Sequence variants of an antibody Fv directed at CowN

A lysine projects from a helix of the N(2)-fixation sustaining protein CowN of Dechloromonas aromatica, offering a binder both a positive charge and a long aliphatic stem. In the starting antibody Fv, a glutamate pairs with the charge while aromatic rings surround the stem.

Target sequence: MPQDCACRKTDRYVSFQDIDCTGNARRLMEHLDRQLSIPGRSTAFWEYFAKKRAGSAAAKPDDLFLIHSNINQFREFFEQWNDSDALSLLLQIEEECC

Starting Fv: VH: EVQLVESGGGLVQPGRSLRLSCTASGFNVPDGFMDWVRQAPGKGLEWVAEILELPNIHHTEYAESVKGRFTISRDDSKSIVYLQMNSLRTEDTALYYCTRFYDRFTVPGGSFYMDVWGKGTTVTVSS VL: DIQMTQSPSSVSASVGDRVTITCRASQSVEEYLNWYQQKPGKAPKLLIYKASTLASGVPSRFSGSGSGTDFTLTISSLQPEDFASYFCQQTLSDVYTFGGGTKVEME

Modelled complex:
Amino acid sequence: MPQDCACRKTDRYVSFQDIDCTGNARRLMEHLDRQLSIPGRSTAFWEYFAKKRAGSAAAKPDDLFLIHSNINQFREFFEQWNDSDALSLLLQIEEECC
Amino acid sequence: EVQLVESGGGLVQPGRSLRLSCTASGFNVPDGFMDWVRQAPGKGLEWVAEILELPNIHHTEYAESVKGRFTISRDDSKSIVYLQMNSLRTEDTALYYCTRFYDRFTVPGGSFYMDVWGKGTTVTVSS
Amino acid sequence: DIQMTQSPSSVSASVGDRVTITCRASQSVEEYLNWYQQKPGKAPKLLIYKASTLASGVPSRFSGSGSGTDFTLTISSLQPEDFASYFCQQTLSDVYTFGGGTKVEME
Repeated sequence: MPQDCACRKTDRYVSFQDIDCTGNARRLMEHLDRQLSIPGRSTAFWEYFAKKRAGSAAAKPDDLFLIHSNINQFREFFEQWNDSDALSLLLQIEEECC
Repeated sequence: EVQLVESGGGLVQPGRSLRLSCTASGFNVPDGFMDWVRQAPGKGLEWVAEILELPNIHHTEYAESVKGRFTISRDDSKSIVYLQMNSLRTEDTALYYCTRFYDRFTVPGGSFYMDVWGKGTTVTVSS
Repeated sequence: DIQMTQSPSSVSASVGDRVTITCRASQSVEEYLNWYQQKPGKAPKLLIYKASTLASGVPSRFSGSGSGTDFTLTISSLQPEDFASYFCQQTLSDVYTFGGGTKVEME
């Protein structure tokens, strides 16, 4: 679990809604999978990432952790391929999920 | 199209060292995962080691049977992968293949397989 | 390490026969299971990846199935070029392991 999440604390009382951080992380990974399935869009970094995400059952990392640990790579990738829905979701995860 | 050519095999005494090379050639020299797999005479396949070097990622992994004795490395141009084999034992006798570990993402979550193999180089460890 | 147990170790068969080879993992490997064919004096060749997806150029008589711990490679109608050794491989863990192999030979 990420312990050093940079959550925005100044708006603490504005957000009383239930936030599905785990579900949003999985939806972002679905966007990633769709983009990577398009020929020419994967790189050696994403091969490495996919191996770390798959992991053994005992060591399988949390999707949210993986997103926060690689946030710049996600942003650059979705910008490169103009996935505006994924970029909006990534921003939401960054602001709402620690 | 990528081709892999192993070299550096030979006959060596137990306790000695040998360095294998795997040279990638063709128009698309791989920059992803590269692996060594060995096959003892008349036996099955055994994965040995893996390397990936990217900016800010330095990944190596080893089979337990060779950990501490073998070192995988890659040259700066990424066209050559080395396997430094120290403290060789008779059970290290095998045909050593260099292979490209690969993921085409044609299925969700990735697929992780070895799609390009060299012809191998023979290492014989014998007194 | 995840142990891969492959059976049978050998099978004698004739052209046209249906051949079934099994691979059992000591713990779940999900769908990260590959099958390779190796002919004498040659490097292994990928047949099937992710348990059931045929590699490019592999004839449709080859099929793979299973998930978790139990996997099967089937050759629906054996051809002369199919006499070879077959290996399963798990790639879920960071330490890849192969099954012991199955030699398919002419009866």

All structures and outcomes are computed rather than measured, each effect coming from a comparison of predicted interfaces. Numbering is sequential along each chain; antibody residues are marked VH or VL, and unmarked residues belong to CowN. Each variant is compared with the parent sequence, the best design up to that point.

At the outset the lysine, Lys51, forms a salt bridge with VH Glu50 and a hydrogen bond with VL Tyr96, and lies against VH Phe33, VH Phe101 and VH Phe112. Aliphatic side chains of CDR-H2 cover Ala44, Phe45 and Tyr48, while VH Phe105 reaches from CDR-H3 toward Leu36.

(1) The variant VH Arg100Lys + VH Arg104Ile, in CDR-H3, is predicted to bind more weakly than the starting Fv and is dropped. VH Arg100 has no stable contact, whereas the new lysine forms a salt bridge with Glu47; the isoleucine loses the marginal contact of VH Arg104 with Leu36. VH Tyr102 settles against Glu47, but VH Phe33 loses its packing on Glu47, VH Phe101 on Lys51 and VH Phe105 on Trp46. These losses may outweigh the added charge pair.

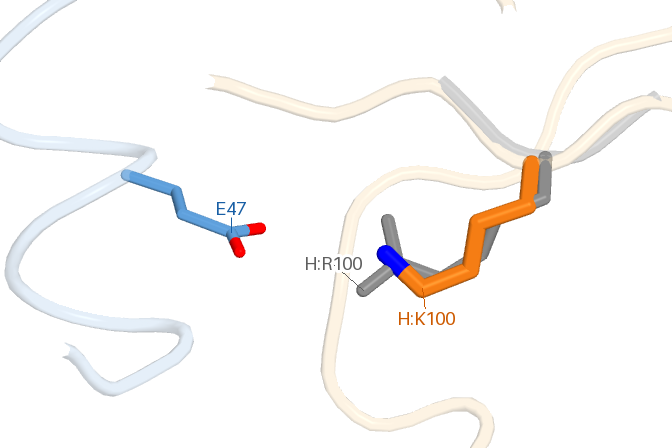
VH Arg100Lys beside Glu47, with the old side chain in gray, the new one in orange and the target in blue. Here and below, any dashes link polar atoms that lie close in one sampled model; some don't hold up in repeat predictions, and the text doesn't count them.

(2) With VH Ile57Val + VH Phe101Asp, predicted binding is far weaker, and the parent sequence stands. In the parent, VH Ile57 of CDR-H2 rests on Phe45 and Tyr48, and VH Phe101 of CDR-H3 on Lys51. The variant cannot be placed reliably on CowN, so its contacts are unknown. A shorter hydrophobic side chain or a carboxylate introduced near Glu47 could each be responsible.

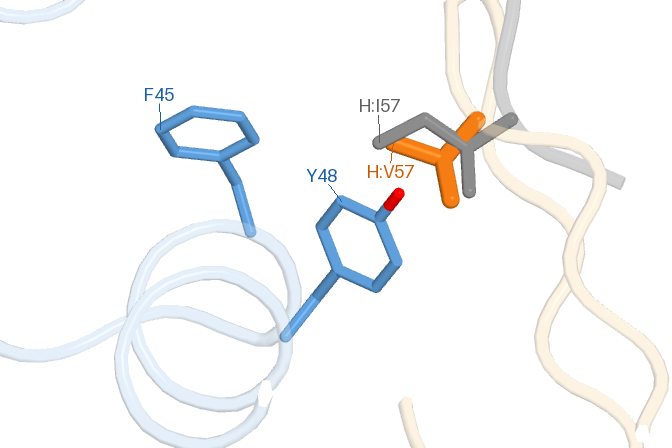
VH Ile57Val with Phe45 and Tyr48 of CowN.

(3) VH Phe105Tyr + VL Glu30Ser ranks lower and is not retained. The phenylalanine contacts Leu36, Ser42, Trp46, Glu47 and Ala50, of which the tyrosine keeps only Leu36, suggesting that a hydroxyl fits poorly here. In CDR-L1, the serine gives up the salt bridge between VL Glu30 and Lys60. The costs of the two changes cannot be separated.

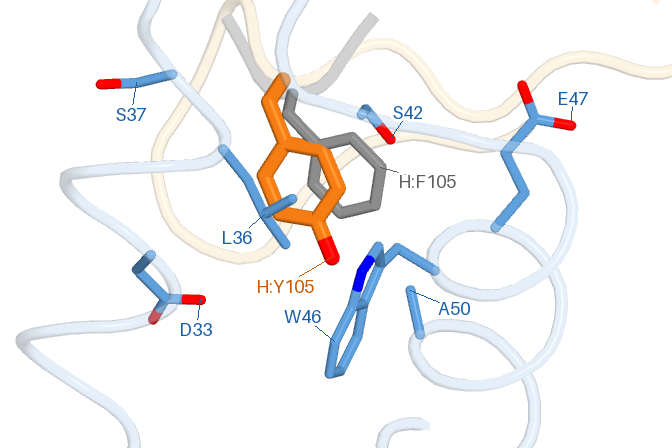
VH Phe105Tyr among CowN residues including Leu36, Ser42, Trp46, Glu47 and Ala50.

(4) The CDR-H3 pair VH Tyr102His + VH Asp103Val is strongly favored by the calculation, and this variant becomes the parent sequence. The histidine, like the tyrosine, only grazes Glu47. The aspartate lies at the fringe of Glu47 and Ala50, whereas the valine packs against Glu47; VH His59 also gains contact with Tyr48. Replacing a negative charge beside a glutamate with a nonpolar group plausibly relieves repulsion, although neither change is tested alone.

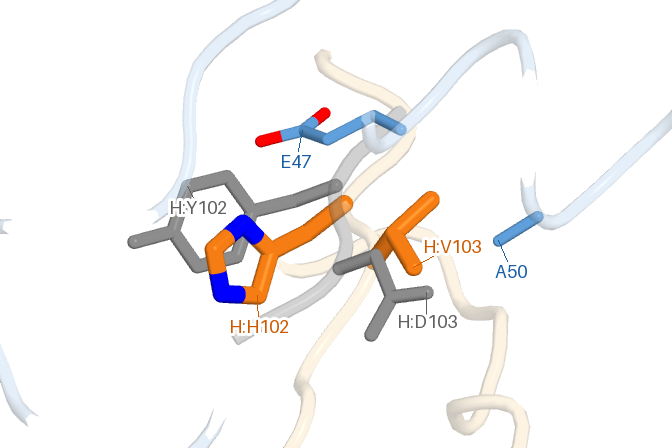
VH Tyr102His + VH Asp103Val with Glu47 and Ala50 of CowN.

(5) VH Gly110Ala is predicted to bind slightly more tightly and is carried forward. The glycine makes no lasting contact, while the alanine just reaches Ala50, and VH Val107 comes to rest on Arg34. The small gain may reflect a less flexible CDR-H3 as much as the added methyl contact.

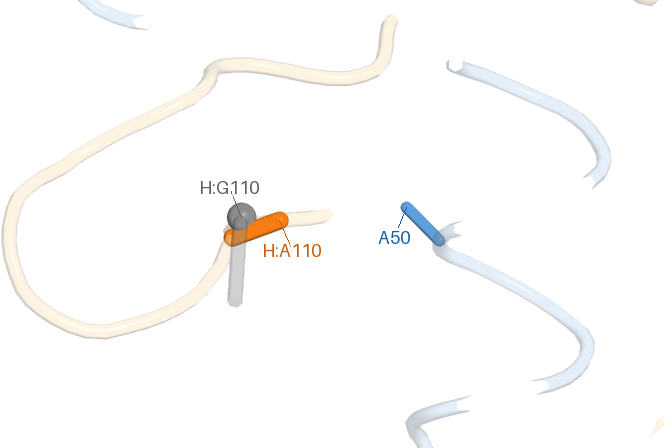
VH Gly110Ala with Ala50 of CowN.

(6) The CDR-H1 change VH Phe33Arg ranks far lower and is discarded. The parent's ring lies across Glu47, Tyr48 and Lys51; with arginine, no dependable binding arrangement emerges. Arginine could in principle pair with Glu47, but it probably sacrifices the ring's packing and brings positive charge close to Lys51.

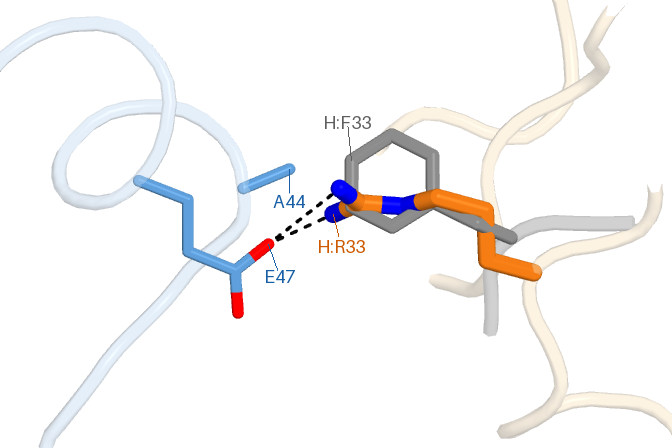
VH Phe33Arg with Ala44 and Glu47 of CowN, the parent superposed on the variant's pose.

(7) VH Thr106Ser leaves predicted binding essentially unchanged, so threonine stays. Either side chain sits at the edge of Asp33 and Ser37, which suggests that the threonine methyl contributes little. New packing of VH Phe105 on Ser37 and VL Leu92 on Ser56 brings no evident advantage.

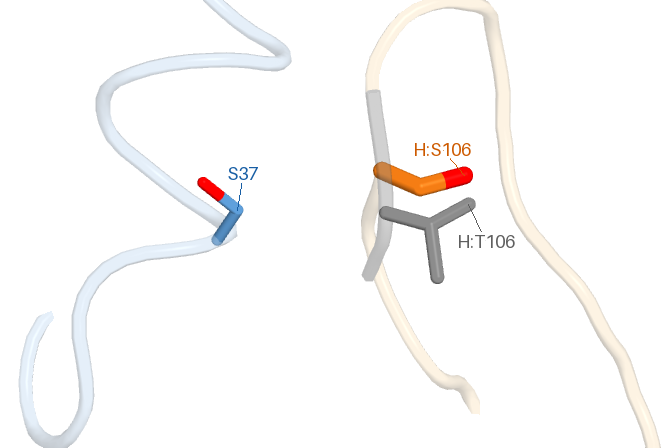
VH Thr106Ser with Ser37 of CowN.

(8) For VH Gly109His + VH Phe112Tyr, both in CDR-H3, predicted binding is weaker, and the parent is kept. The histidine loses the hydrogen bond from the glycine backbone to Asp33. The tyrosine preserves the ring's contacts with Ala50, Lys51 and Ala54 and adds a hydrogen bond to the Ala50 backbone. Elsewhere, VL Asp94 pairs with Lys51 and VL Leu92 meets Ser56, but VL Tyr32 leaves Ala54. Losing glycine's conformational freedom is a plausible cause, though the tyrosine cannot be excluded.

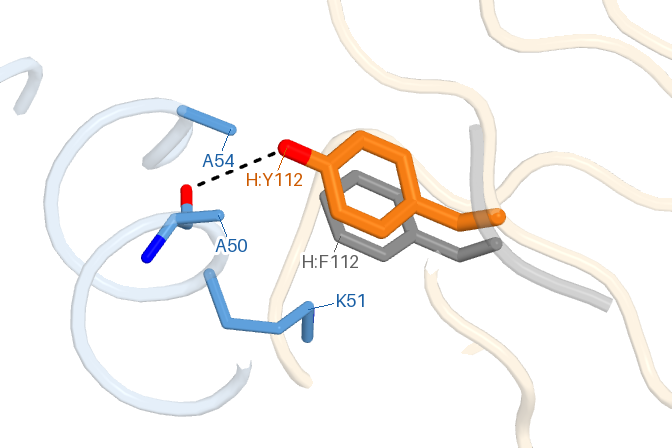
VH Phe112Tyr with Ala50, Lys51 and Ala54 of CowN.

(9) VL Leu92Ser, in CDR-L3, ranks about level with the parent sequence and is not adopted. The leucine skims Ala54, Gly55 and Ser56, whereas the serine forms a main-chain hydrogen bond with the Ser56 backbone. VL Asp94 gains a salt bridge with Lys52 and VH Phe105 meets Ser37, while VH Phe101 loses its packing on Lys51. A large hydrophobic side chain appears unnecessary at this edge of the site.

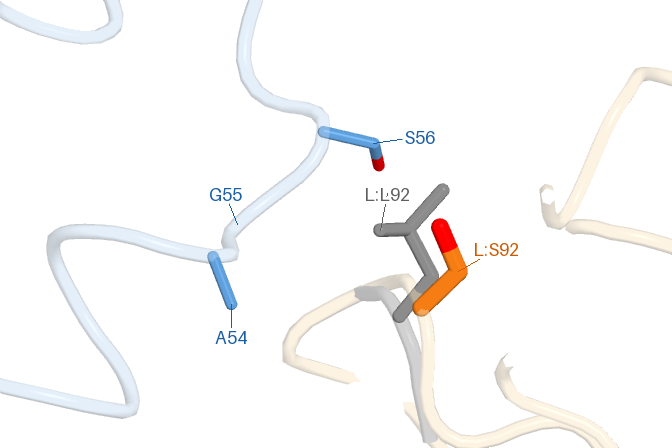
VL Leu92Ser with Ala54, Gly55 and Ser56 of CowN.

(10) VH Pro30Ser is neither favored nor disfavored by the calculation, and proline remains. This CDR-H1 position goes from no persistent contact to a faint one with Ala44. Packing is gained at Ser37, Glu30 and Ser56 and lost between VH Phe101 and Lys51, apparently with little net effect.

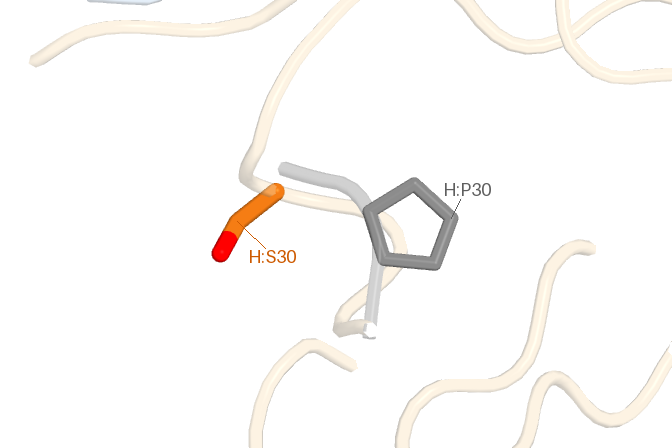
VH Pro30Ser, with the parent superposed on the variant's pose.

(11) The combination VH Phe112Gln + VL Thr91Tyr is predicted to bind far more weakly and is set aside. Glutamine only brushes Ala50, Lys51 and Ala54, which the phenylalanine covers, and the backbone hydrogen bond from VH Gly109 to Asp33 disappears. VL Leu92 gains contact with Ser56, but neither residue at VL position 91 engages CowN steadily. A polar amide probably suits the alanine-rich patch poorly, although the bulky tyrosine may also disturb the loops indirectly.

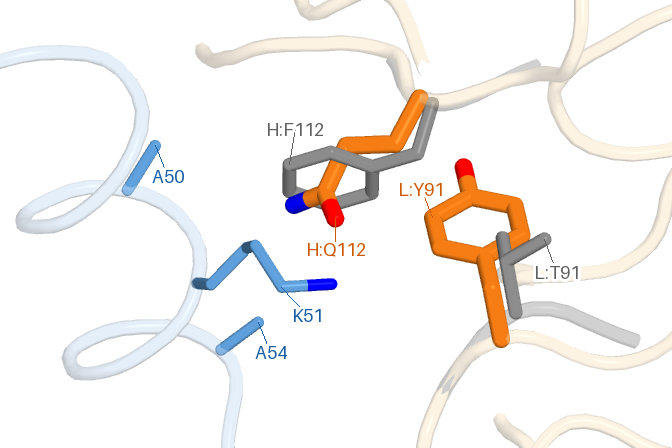
VH Phe112Gln + VL Thr91Tyr with Ala50, Lys51 and Ala54 of CowN.

(12) With VH Pro108Ser, predicted binding is stronger, and the change enters the parent sequence. Direct contacts explain little, as a glancing approach to Asp33 is exchanged for one to Arg53. Elsewhere in CDR-H3, however, VH Arg100 forms a salt bridge with Glu47, and VH Val103 gains a backbone hydrogen bond to Glu47 and packing on Ala50. Releasing the proline's constraint may let the loop seat better, despite the lost packing of VH His59 on Tyr48, VH Phe101 on Lys51 and VH Phe105 on Ser42.

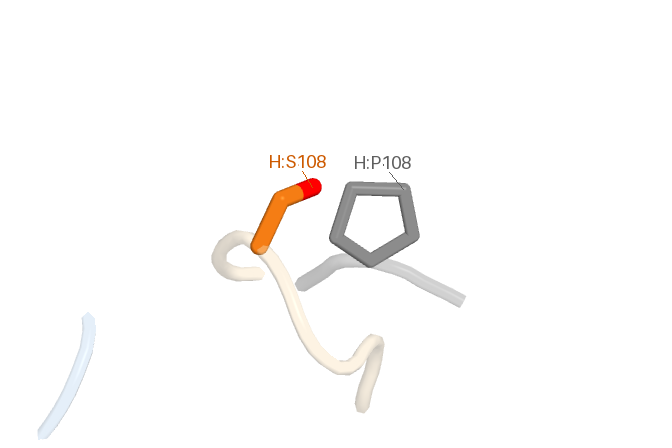
VH Pro108Ser, with the parent superposed on the variant's pose.

(13) VH Phe101Leu + VL Glu31Thr ranks about the same as the parent, which is retained. Leucine, like phenylalanine in this background, is only loosely associated with Glu47 and Lys51, and VL position 31 has no stable contact in either form. Added interactions, including a main-chain hydrogen bond between VH Asp31 and Ala44 and a salt bridge between VH Arg104 and Asp33, do not raise the ranking. The ring at VH position 101 thus seems dispensable here.

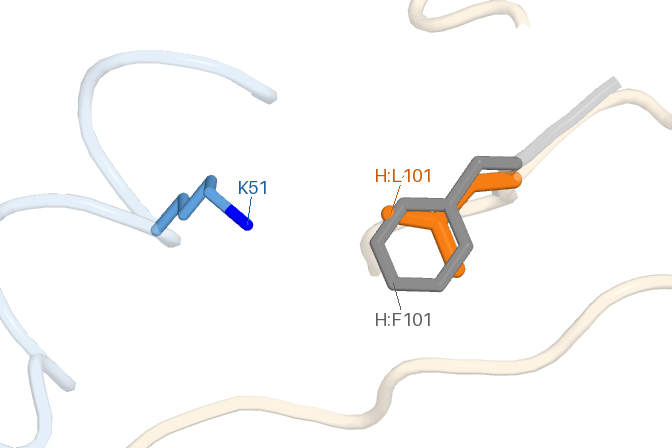
VH Phe101Leu with Lys51 of CowN.

(14) VH Phe33Arg + VH Glu50Trp is heavily disfavored by the calculation and is not kept. Of the ring's contacts with Glu47, Tyr48 and Lys51, arginine retains only a slight one with Lys51, and tryptophan abolishes the CDR-H2 salt bridge to that lysine. The Fv shifts, gaining CDR-H2 contacts with Phe45 and Tyr48 but losing the bonds from VH Arg100 and VH Val103 to Glu47. Because the arginine alone is already very costly, the tryptophan's share is uncertain.

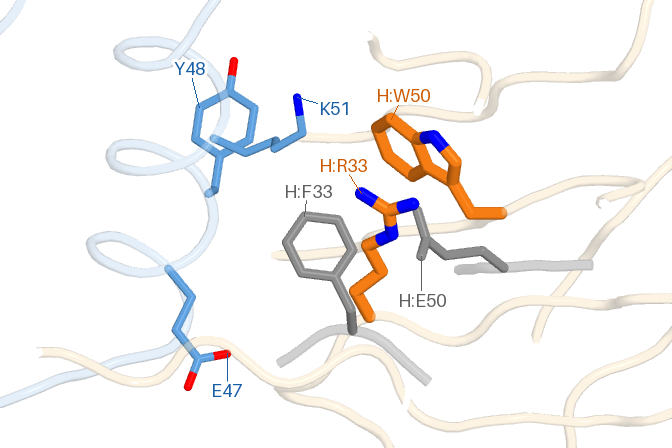
VH Phe33Arg + VH Glu50Trp with Glu47, Tyr48 and Lys51 of CowN.

The best design overall is variant 12, which carries VH Tyr102His + VH Asp103Val + VH Pro108Ser + VH Gly110Ala, all in CDR-H3. It ranks far higher than the starting Fv, and its interface is predicted with confidence.

Final Fv: VH: EVQLVESGGGLVQPGRSLRLSCTASGFNVPDGFMDWVRQAPGKGLEWVAEILELPNIHHTEYAESVKGRFTISRDDSKSIVYLQMNSLRTEDTALYYCTRFHVRFTVSGASFYMDVWGKGTTVTVSS VL: DIQMTQSPSSVSASVGDRVTITCRASQSVEEYLNWYQQKPGKAPKLLIYKASTLASGVPSRFSGSGSGTDFTLTISSLQPEDFASYFCQQTLSDVYTFGGGTKVEME

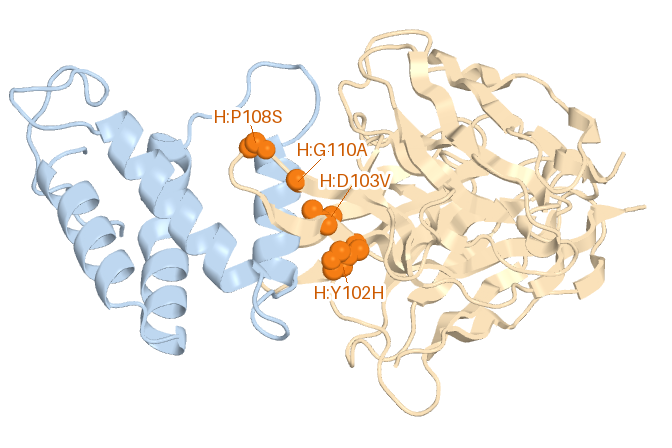
The final complex, with CowN in pale blue, the Fv in pale orange and the side chains that differ from the start as orange spheres.

The predictions favor a binder that encloses the stem of Lys51 with aromatic rings, here VH Phe33 and VH Phe112, and meets its charged tip with acidic or hydroxyl groups, here VH Glu50, VL Asp94 and VL Tyr96. Aliphatic residues at VH positions 52, 54 and 57 cover Ala44, Phe45 and Tyr48. VH Phe105 occupies a largely hydrophobic surface that includes Met29, Leu32, Leu36, Phe49 and Ala50, while the adjoining backbone forms hydrogen bonds with Asp33 and Arg53. Beside Glu47, the favored design has a small nonpolar residue at VH position 103 and arginine at VH position 100, with VH Ser108 and VH Ala110 probably acting through loop shape.

The calculation most clearly disfavors arginine in place of VH Phe33. Paired changes also argue, less conclusively, against aspartate at VH position 101 or 103, a hydroxyl on VH Phe105, histidine at VH position 109 and glutamine at VH position 112. Serine is tolerated at VH positions 30 and 106 and VL position 92, but an extra salt bridge or hydrogen bond does not by itself ensure stronger predicted binding.